# Substitutions in a minibinder against an NmrA-like protein

The target was an NmrA-like family protein from Chitinophaga jiangningensis.

Target sequence: MENVLLPTSGIAGGKLYDPTPAHLKVPYIATWDIGTFAVKAFEDPAAFIGKTLDLAGDQLTASEIAAKIGNKLQKSITHVQVPITVLTEQSPLLGELFSHLNAQGYPQVDIAALKTIHPGLLSFSEWLETTQVIPV

Starting binder sequence: QPFVLGVRLTFTEEALAADDPEEVLDYIARLYGLPPELVRNDPRFREIVREAYEVMREYLRRRAAQ

In silico complex, binder last:
């Protein structure tokens, strides 16, 4: 299950499958928070025109994500990196995307600045408290 | 709502003057240097755009009711 969504398909078996190297911090965001930033820009164009924002509610390694899920479920969860070659066989687009991102890394997202714009921006831990999509 | 890869948005005067929320959301398809047209038509990215679009649709509905 290699896609842009947070992967949960291995959690029942104690695994978090992800194409990202264990040390790489990856930015994540709740989809409704993306829409909220678009609304904020629509409400105050003068503050946003000419800007490029990197949006994230949290920026975490796959190991940190596995640990947080494991703590919520009271269960040992281990990150297992999916090789890019396996991902490419399933989706050439996703293989190309993650090959690029794994090599380039991700920008450090200024989440504190984003929270001044949108105080309700969800961290991963906060999202976990509200979600019902994590299998047991 | 899913938790997804972070996105890069660029805000232009044309996009923010538009009355079409999908035109504003097209910019989330510019994720990390991929062609927007390719990403926009991928079912996985379209699902992310759809979720964000629902927030915009509610905003526009409230604004029209003023």
């Amino acid at each position: 299950m290699e896609n842009v969504l947070l992967p949960t398909s291995g959690i029942a078996g104690g695994k978090l499958y992800d194409p990202t190297p264990a040390h790489l911090k990856v930015p994540y965001i709740a989809t409704w928070d993306i829409g909220t930033f678009a609304v904020k820009a629509f409400e105050d164009p003068a503050a946003f025109i000419g800007k490029t924002l990197d949006l994230a509610g949290d920026q975490l390694t796959a190991s940190e994500i596995a640990a947080k899920i494991g703590n919520k479920l009271q269960k040992s969860i281990t990150h297992v990196q999916v090789p890019i070659t396996v991902l490419t066989e399933q989706s050439p687009l996703l293989g190309e995307l993650f090959s690029h991102l794994n090599a380039q890394g991700y920008p450090q997202v200024d989440i504190a600045a984003l929270k001044t714009i949108h105080p309700g921006l969800l961290s991963f831990s906060e999202w976990l408290e509200t979600t019902q999509v994590i299998p047991v | 709502q899913p938790f997804v890869l972070g996105v890069r948005l660029t805000f232009t005067e044309e996009a923010l003057a538009a009355d079409d929320p999908e035109e504003v959301l097209d910019y989330i398809a510019r994720l990390y240097g991929l062609p927007p047209e390719l990403v926009r038509n991928d079912p996985r990215f379209r699902e992310i755009v759809r979720e964000a679009y629902e927030v915009m649709r509610e905003y526009l509905r409230r604004r029209a009711a003023q």

All structures and binding effects described here were predicted by computation, and none was measured in an experiment.

## A29L/R44Q

In the starting binder, Ala29 had no stable target contact, while Arg44 lay against target Asn3 and Leu94 and hydrogen-bonded to Ser91. Versus that sequence, A29L/R44Q was predicted to be the much stronger binder, and it became the parent sequence.

Gln44 packed against target Met1 and hydrogen-bonded to its backbone, and binder Phe45 and Ile48 also picked up Met1. Leu29 only grazed target Ile34. A better fit around the target's N-terminus may have helped, but neither substitution was tested alone.

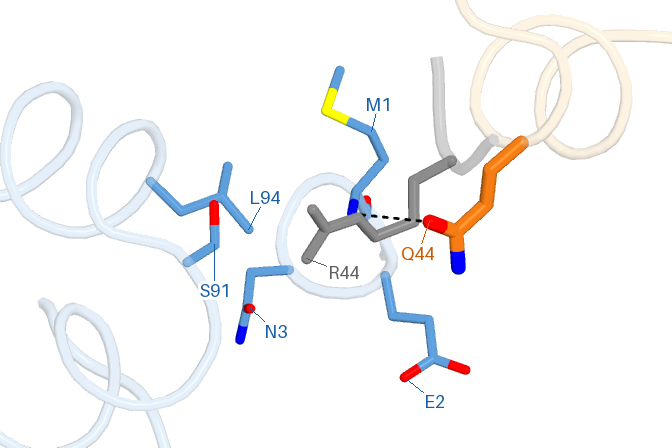
R44Q near target Met1, Asn3, Ser91 and Leu94, with the old side chain gray, the new one orange and target residues blue. Here and below, any dashes link polar atoms that lie close in one sampled model; only those that persist from model to model count as bonds in the text.

## L9W/I48L

Binder Leu9, in the first strand, paired backbones with target Leu53 and touched Leu55, while Ile48, in the fourth helix, contacted target Met1, Val4 and Leu5. The takeaway for L9W/I48L was that predicted binding deteriorated sharply.

Trp9 kept the pairing and reached target Ile34 and Ala38, but binder Val7 lost Ile34, and Leu48 made no lasting contact. The bulky indole may have crowded its neighbor while the altered branching at 48 undid useful packing.

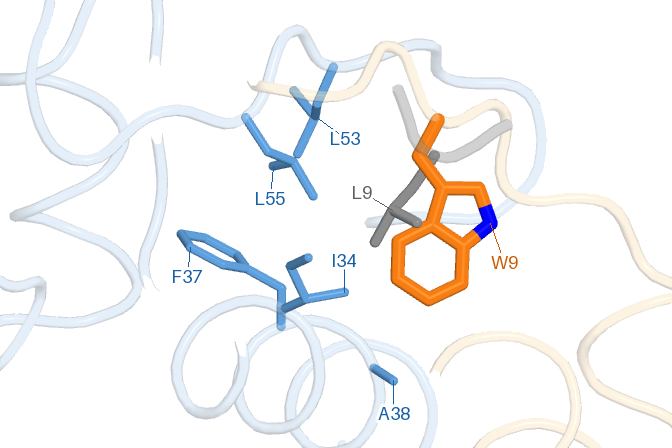
L9W among target Ile34, Ala38, Leu53 and Leu55.

## R8L/E13F/V49S

Binder Arg8 formed a salt bridge with target Asp54 and touched Thr52, Glu13 rested on target Ile49, and Val49 met target Thr31. With R8L/E13F/V49S, the binder's modelled hold loosened greatly.

The variant could not be placed reliably, so its contacts were unknown. Leucine cannot form the salt bridge, which was one plausible cost.

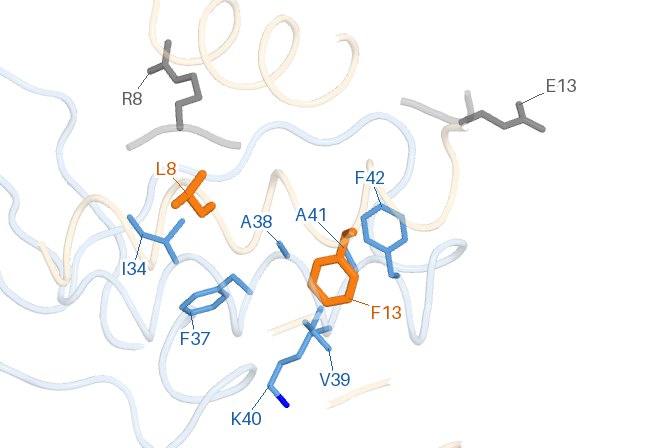
E13F and R8L, with the variant overlaid on the parent pose and target Ile34, Phe37, Ala41 and Phe42 drawn.

## Y32L

Tyr32, in a binder loop, sat against target Pro27, Leu101, Tyr106 and Pro107. Introduced into the parent sequence, Y32L produced a large predicted loss in binding.

Leu32 merely brushed target Ile34, and binder Leu34 and Leu38 came away from target Leu97 and Leu93. Leucine probably lacked the reach and flat face with which the ring had anchored this region.

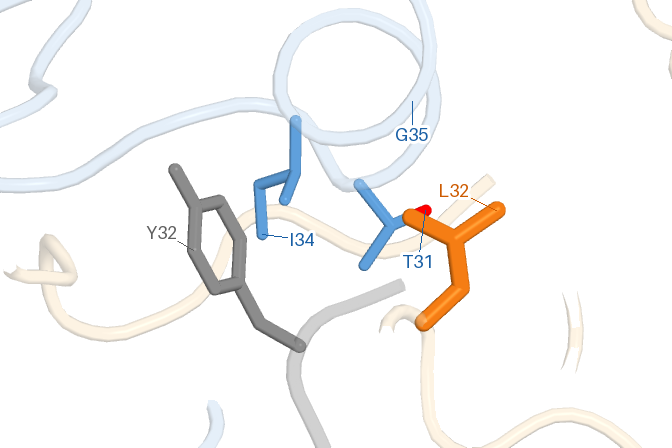
Y32L near target Thr31, Ile34 and Gly35, with the old binder overlaid on the new pose.

## Q1S/F3P

Binder Gln1 hydrogen-bonded to the backbone of target Trp32 and, through its own backbone, to Trp127. Binder Phe3 shared a backbone hydrogen bond with target Leu6 and touched a patch including Tyr28, Ile29, Phe124 and Trp127. Compared with the parent sequence, Q1S/F3P was predicted to be the stronger binder and was carried forward.

Ser1 kept the bond to target Trp127, and Pro3 stayed against Leu6 and the three aromatics. Contacts were lost overall, so they did not explain the gain. Proline may have stiffened the tail in a useful shape.

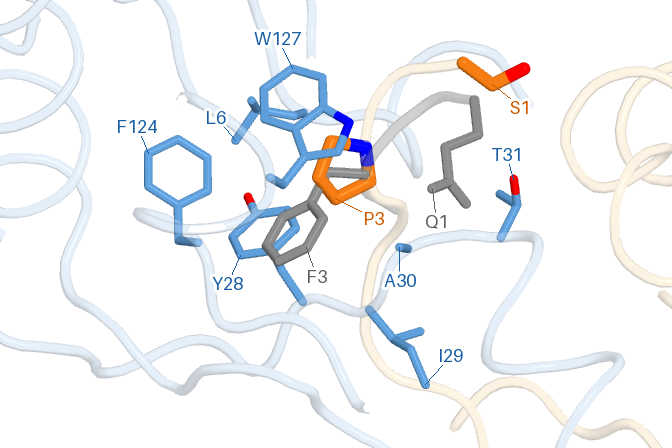
F3P and Q1S beside target Leu6, Tyr28, Phe124 and Trp127.

## L38I/I48A

Leu38, in the binder's third helix, touched target Leu93, and Ile48 covered target Met1, Val4 and Leu5. For L38I/I48A, the upshot was that computed binding deteriorated.

Ile38 still reached target Leu93, but Ala48 retained only Leu5. Together with the earlier Leu48 variant, this suggested that isoleucine's size and shape both suited the target's N-terminal segment, although position 48 was never changed alone.

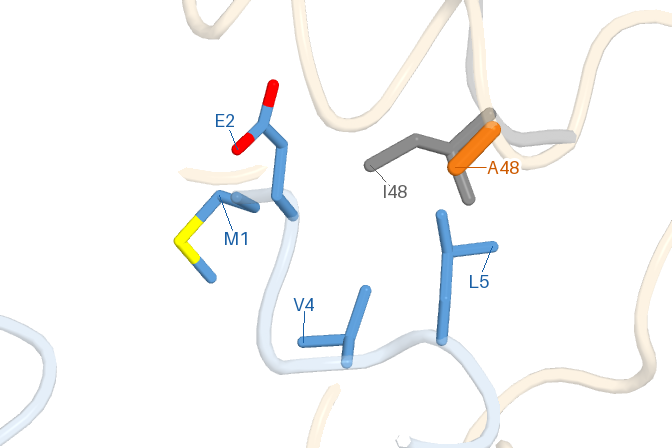
I48A facing target Met1, Val4 and Leu5.

## L5F/L9F/F45W

Binder Leu5 touched target Val4 and Tyr106, with a backbone hydrogen bond to the former. Binder Leu9 lay on target Leu55, and Phe45 on target Met1 and Val4. With L5F/L9F/F45W, the predicted grip on the target became much looser.

Phe5 moved to target Tyr28 and Phe98, and Trp45 to target Asn3 and Leu6, while binder Pro3 lost Leu6. Phe9 kept its strand pairing but lost target Leu55. Three larger side chains may have been more than these surfaces could accommodate.

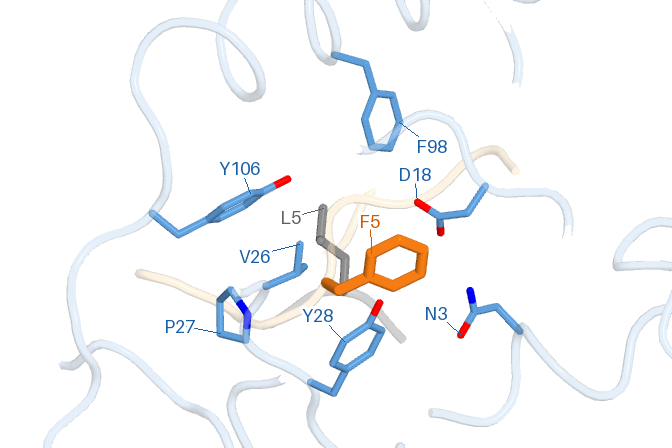
L5F near target Tyr28, Phe98 and Tyr106.

## V7A/Y32F/V55E

Binder Val7 contacted target Ile34 and Leu55, Tyr32 met target Tyr106 and Pro107, and Val55 rested on target Trp32 and Gly35. Placed in the parent sequence, V7A/Y32F/V55E caused a steep loss in modelled binding.

Ala7 kept only a backbone bond to target Leu55, Phe32 touched target Pro27, Asp54 and Pro107, and Glu55 shifted to target Thr31. Lost nonpolar packing at 7 and 55 was a likely cause, and any cost of removing the tyrosine hydroxyl could not be separated from it.

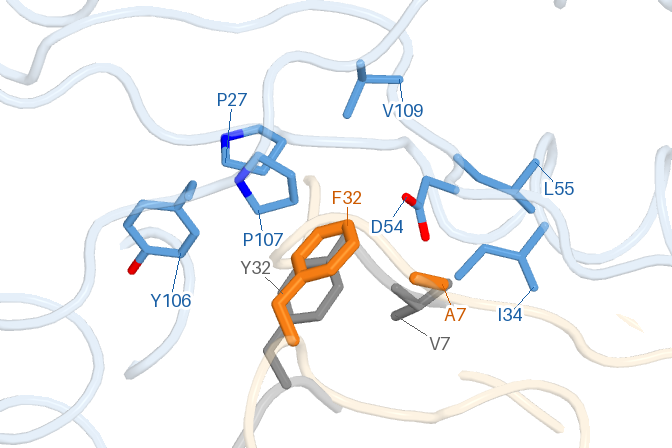
Y32F and V7A with target Pro27, Ile34, Asp54, Leu55, Tyr106 and Pro107.

## V24S/E51G/V55P

Val24, in the binder's second helix, touched target Phe42. In the fourth helix, Glu51 hydrogen-bonded to target Thr31 and leaned on Trp32, while Val55 lay over target Trp32 and Gly35. Versus the parent sequence, V24S/E51G/V55P was expected to bind more strongly, and all three substitutions were kept.

Ser24 and Pro55 retained their predecessors' partners, Gly51 made only glancing contact, and binder Leu16 and Pro21 gained target Phe42. Glycine and proline usually destabilize helices, but here they may have let the helix settle differently against the target.

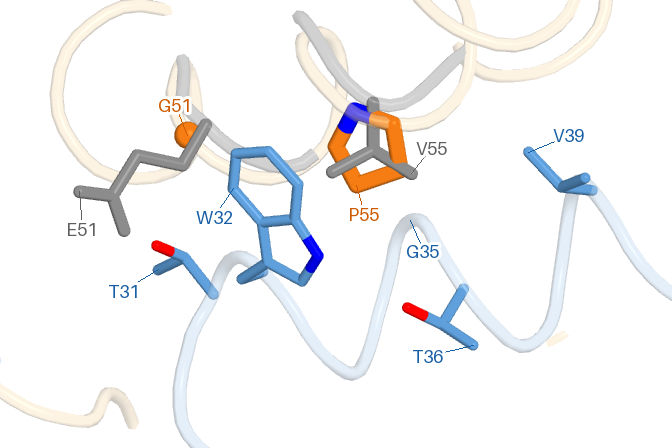
V55P and E51G opposite target Thr31, Trp32 and Gly35.

## L5P

Leu5, in the binder's N-terminal loop, had packed against target Val4 and Tyr106 and shared a backbone hydrogen bond with that valine. The takeaway for L5P was that predicted binding improved, making this the new parent sequence.

Pro5 gave up the bond but nestled among target Leu5, Tyr28, Leu97 and Phe98. Phe5 had also reached two of these in a variant that fared poorly, so proline's compactness and rigidity may have mattered, though that earlier variant carried other substitutions.

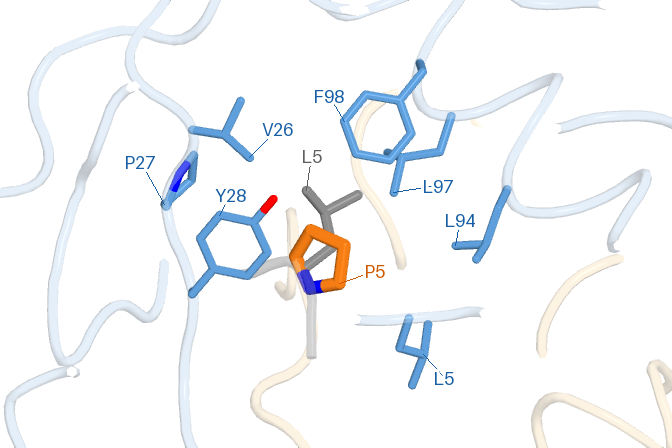
L5P among target Leu5, Tyr28, Leu97 and Phe98.

## V4E/P55E

Binder Val4 touched target Leu5 and Ile34 and paired backbones with Ile29, while Pro55 covered target Trp32 and Gly35. With V4E/P55E, the computed hold slackened drastically.

No dependable bound arrangement emerged. Both substitutions put a carboxylate at a largely nonpolar contact, where shedding its water would probably be costly.

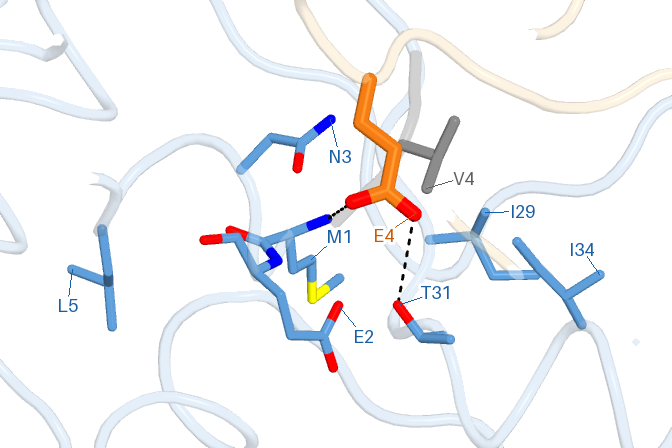
V4E near target Leu5, Ile29 and Ile34.

## S1L

Binder Ser1 hydrogen-bonded through its backbone to target Trp127. On its own, S1L produced a large loss in predicted binding.

Leu1 lost that bond and only skimmed target Gln104, while binder Pro2 left target Leu6 and Trp127. Because both glutamine and serine had supported the bond, the greasy side chain may have favored another placement of the tail.

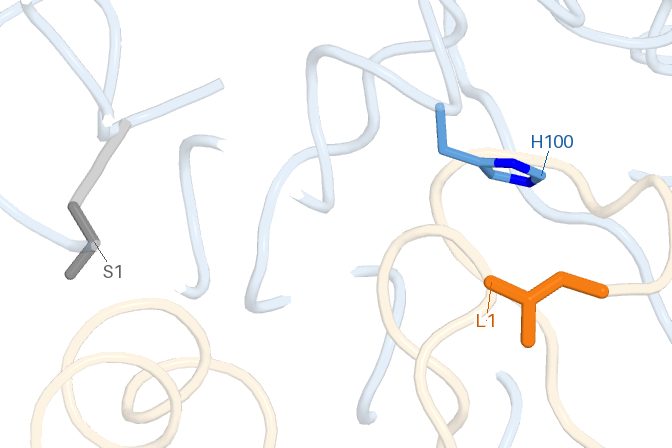
S1L with target His100, the old binder overlaid on the new pose.

## D42Y/A52H

Asp42, in a binder loop, touched target Leu93, and Ala52, in the fourth helix, sat on target Ile34. Relative to the parent sequence, D42Y/A52H was modelled as the much weaker binder.

Tyr42 kept target Leu93, but His52 met Thr31 instead of Ile34, and binder Pro5 lost target Tyr28 and Leu97. Histidine was probably too large for the space alanine had occupied, although Tyr42 may have contributed.

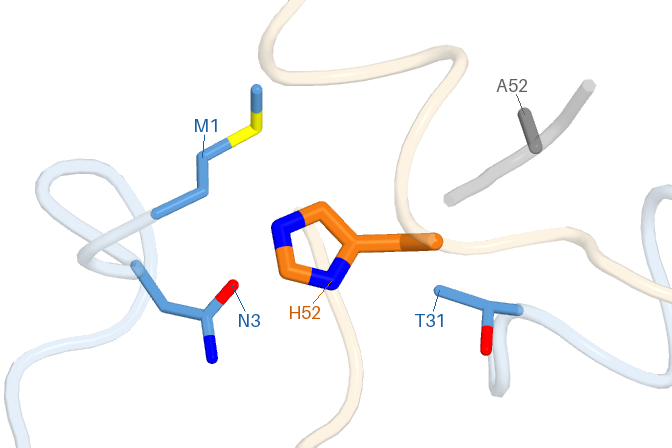
A52H near target Met1, Asn3 and Thr31, with the old binder overlaid on the new pose.

## R8P/L16F/R62K

Binder Arg8 formed a salt bridge with target Asp54, touched Thr52 and hydrogen-bonded to Tyr106. Binder Leu16 contacted target Ala41, Phe42 and Pro45, and Arg62 formed a salt bridge with target Glu43. The verdict on R8P/L16F/R62K was that predicted binding deteriorated severely.

The binder shifted, leaving Pro8 in marginal contact with the target strand, Phe16 without target Pro45, and Lys62 without a stable partner. Losing both salt bridges probably hurt, and proline may also have distorted the binder's strand.

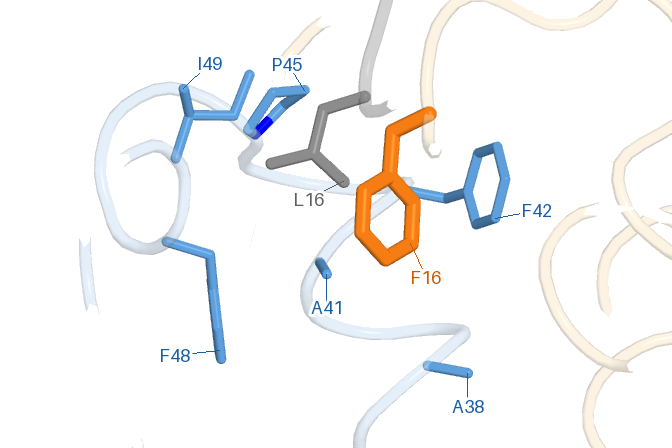
L16F beside target Ala41, Phe42 and Pro45.

## E54D/R62A

In the binder's fourth helix, Glu54 lay against target Trp32 and Arg62 paired with target Glu43. With E54D/R62A, the binder's predicted hold loosened.

Asp54 still touched target Trp32, but Ala62 had no partner, and binder Pro5 lost target Leu97 and Phe98. The missing salt bridge was a plausible cause, as was aspartate's poorer fit to helical structure.

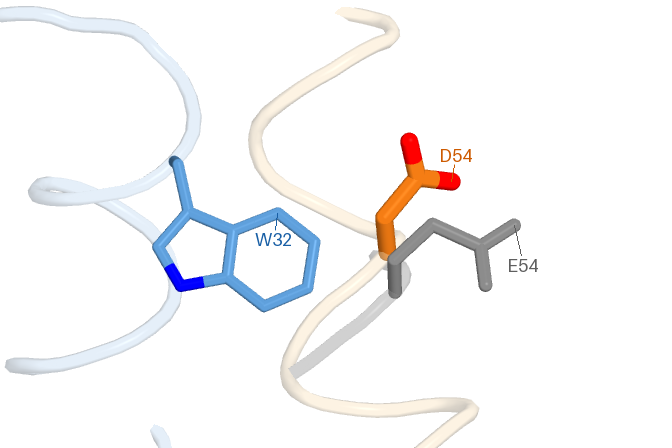
E54D against target Trp32.

## G51L/Y59Q

Binder Gly51 scarcely reached target Thr31 and Trp32, whereas Tyr59 lay across target Val39, Phe42 and Glu43. Introduced into the parent sequence, G51L/Y59Q produced a major loss in computed binding.

The binder changed position, with Leu51 touching target Glu2 and Gln59 hydrogen-bonding to target Thr36 and the Trp32 backbone. These new polar bonds apparently could not make up for lost aromatic packing, added nonpolar bulk at 51, or both.

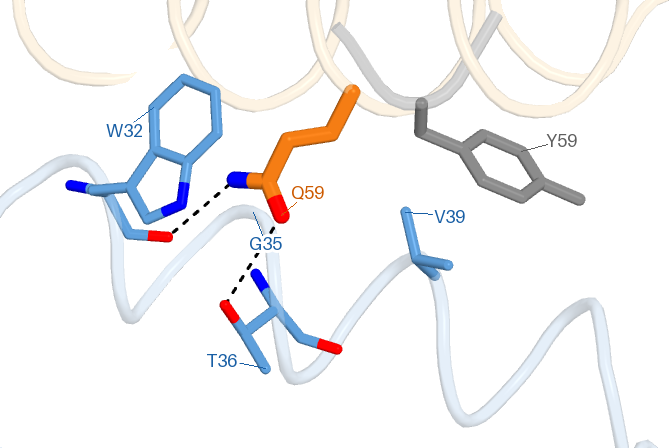
Y59Q near target Trp32, Gly35, Thr36 and Val39, with the old binder overlaid on the new pose.

## Q1S/F3P/L5P/V24S/A29L/R44Q/E51G/V55P combined

The best design overall was the L5P variant, which carried these eight substitutions and was predicted to bind far better than the start, with a confidently modelled interface.

Final sequence: SPPVPGVRLTFTEEALAADDPEESLDYILRLYGLPPELVRNDPQFREIVRGAYEPMREYLRRRAAQ

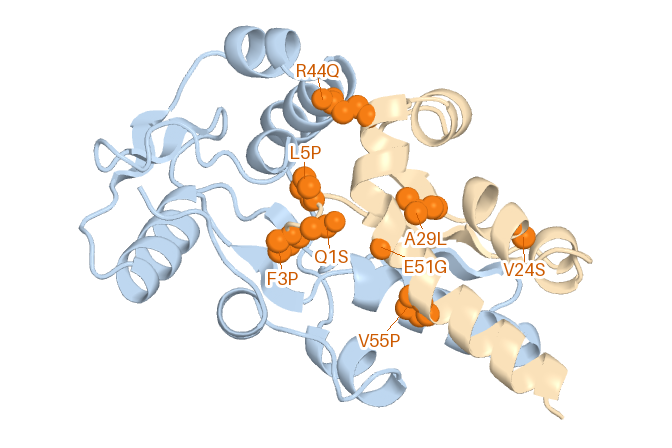
The whole final complex, with the target pale blue, the binder pale orange and side chains that differ from the start as orange spheres.

## What the predictions favored

The predictions favored a binder strand, residues 7 to 11, paired along target Gly50 to Leu55, with valine at 7, leucine at 9 and Arg8 facing target Asp54. Ahead of it they favored a proline-rich tail with a polar first residue, nonpolar Val4, and Pro5 against target Tyr28 and Phe98. Aromatic Tyr32 anchored a binder loop near target Leu101 and Tyr106.

Along the binder's fourth helix, the preferred pattern was isoleucine at 48, small residues at 51 and 52, a compact nonpolar residue at 55 over target Trp32, Tyr59 on target Val39 and Phe42, and Arg62 opposite target Glu43.

Only binder positions 1, 5 and 32 were changed singly, so the firmest predicted lessons were to keep proline at 5 and avoid leucine at 1 and 32. More tentatively, the combined variants argued against glutamate at 4 or 55, bulky rings at 9 or 52, trimming Val7 or Ile48, and replacing Tyr59 or either salt-bridging arginine.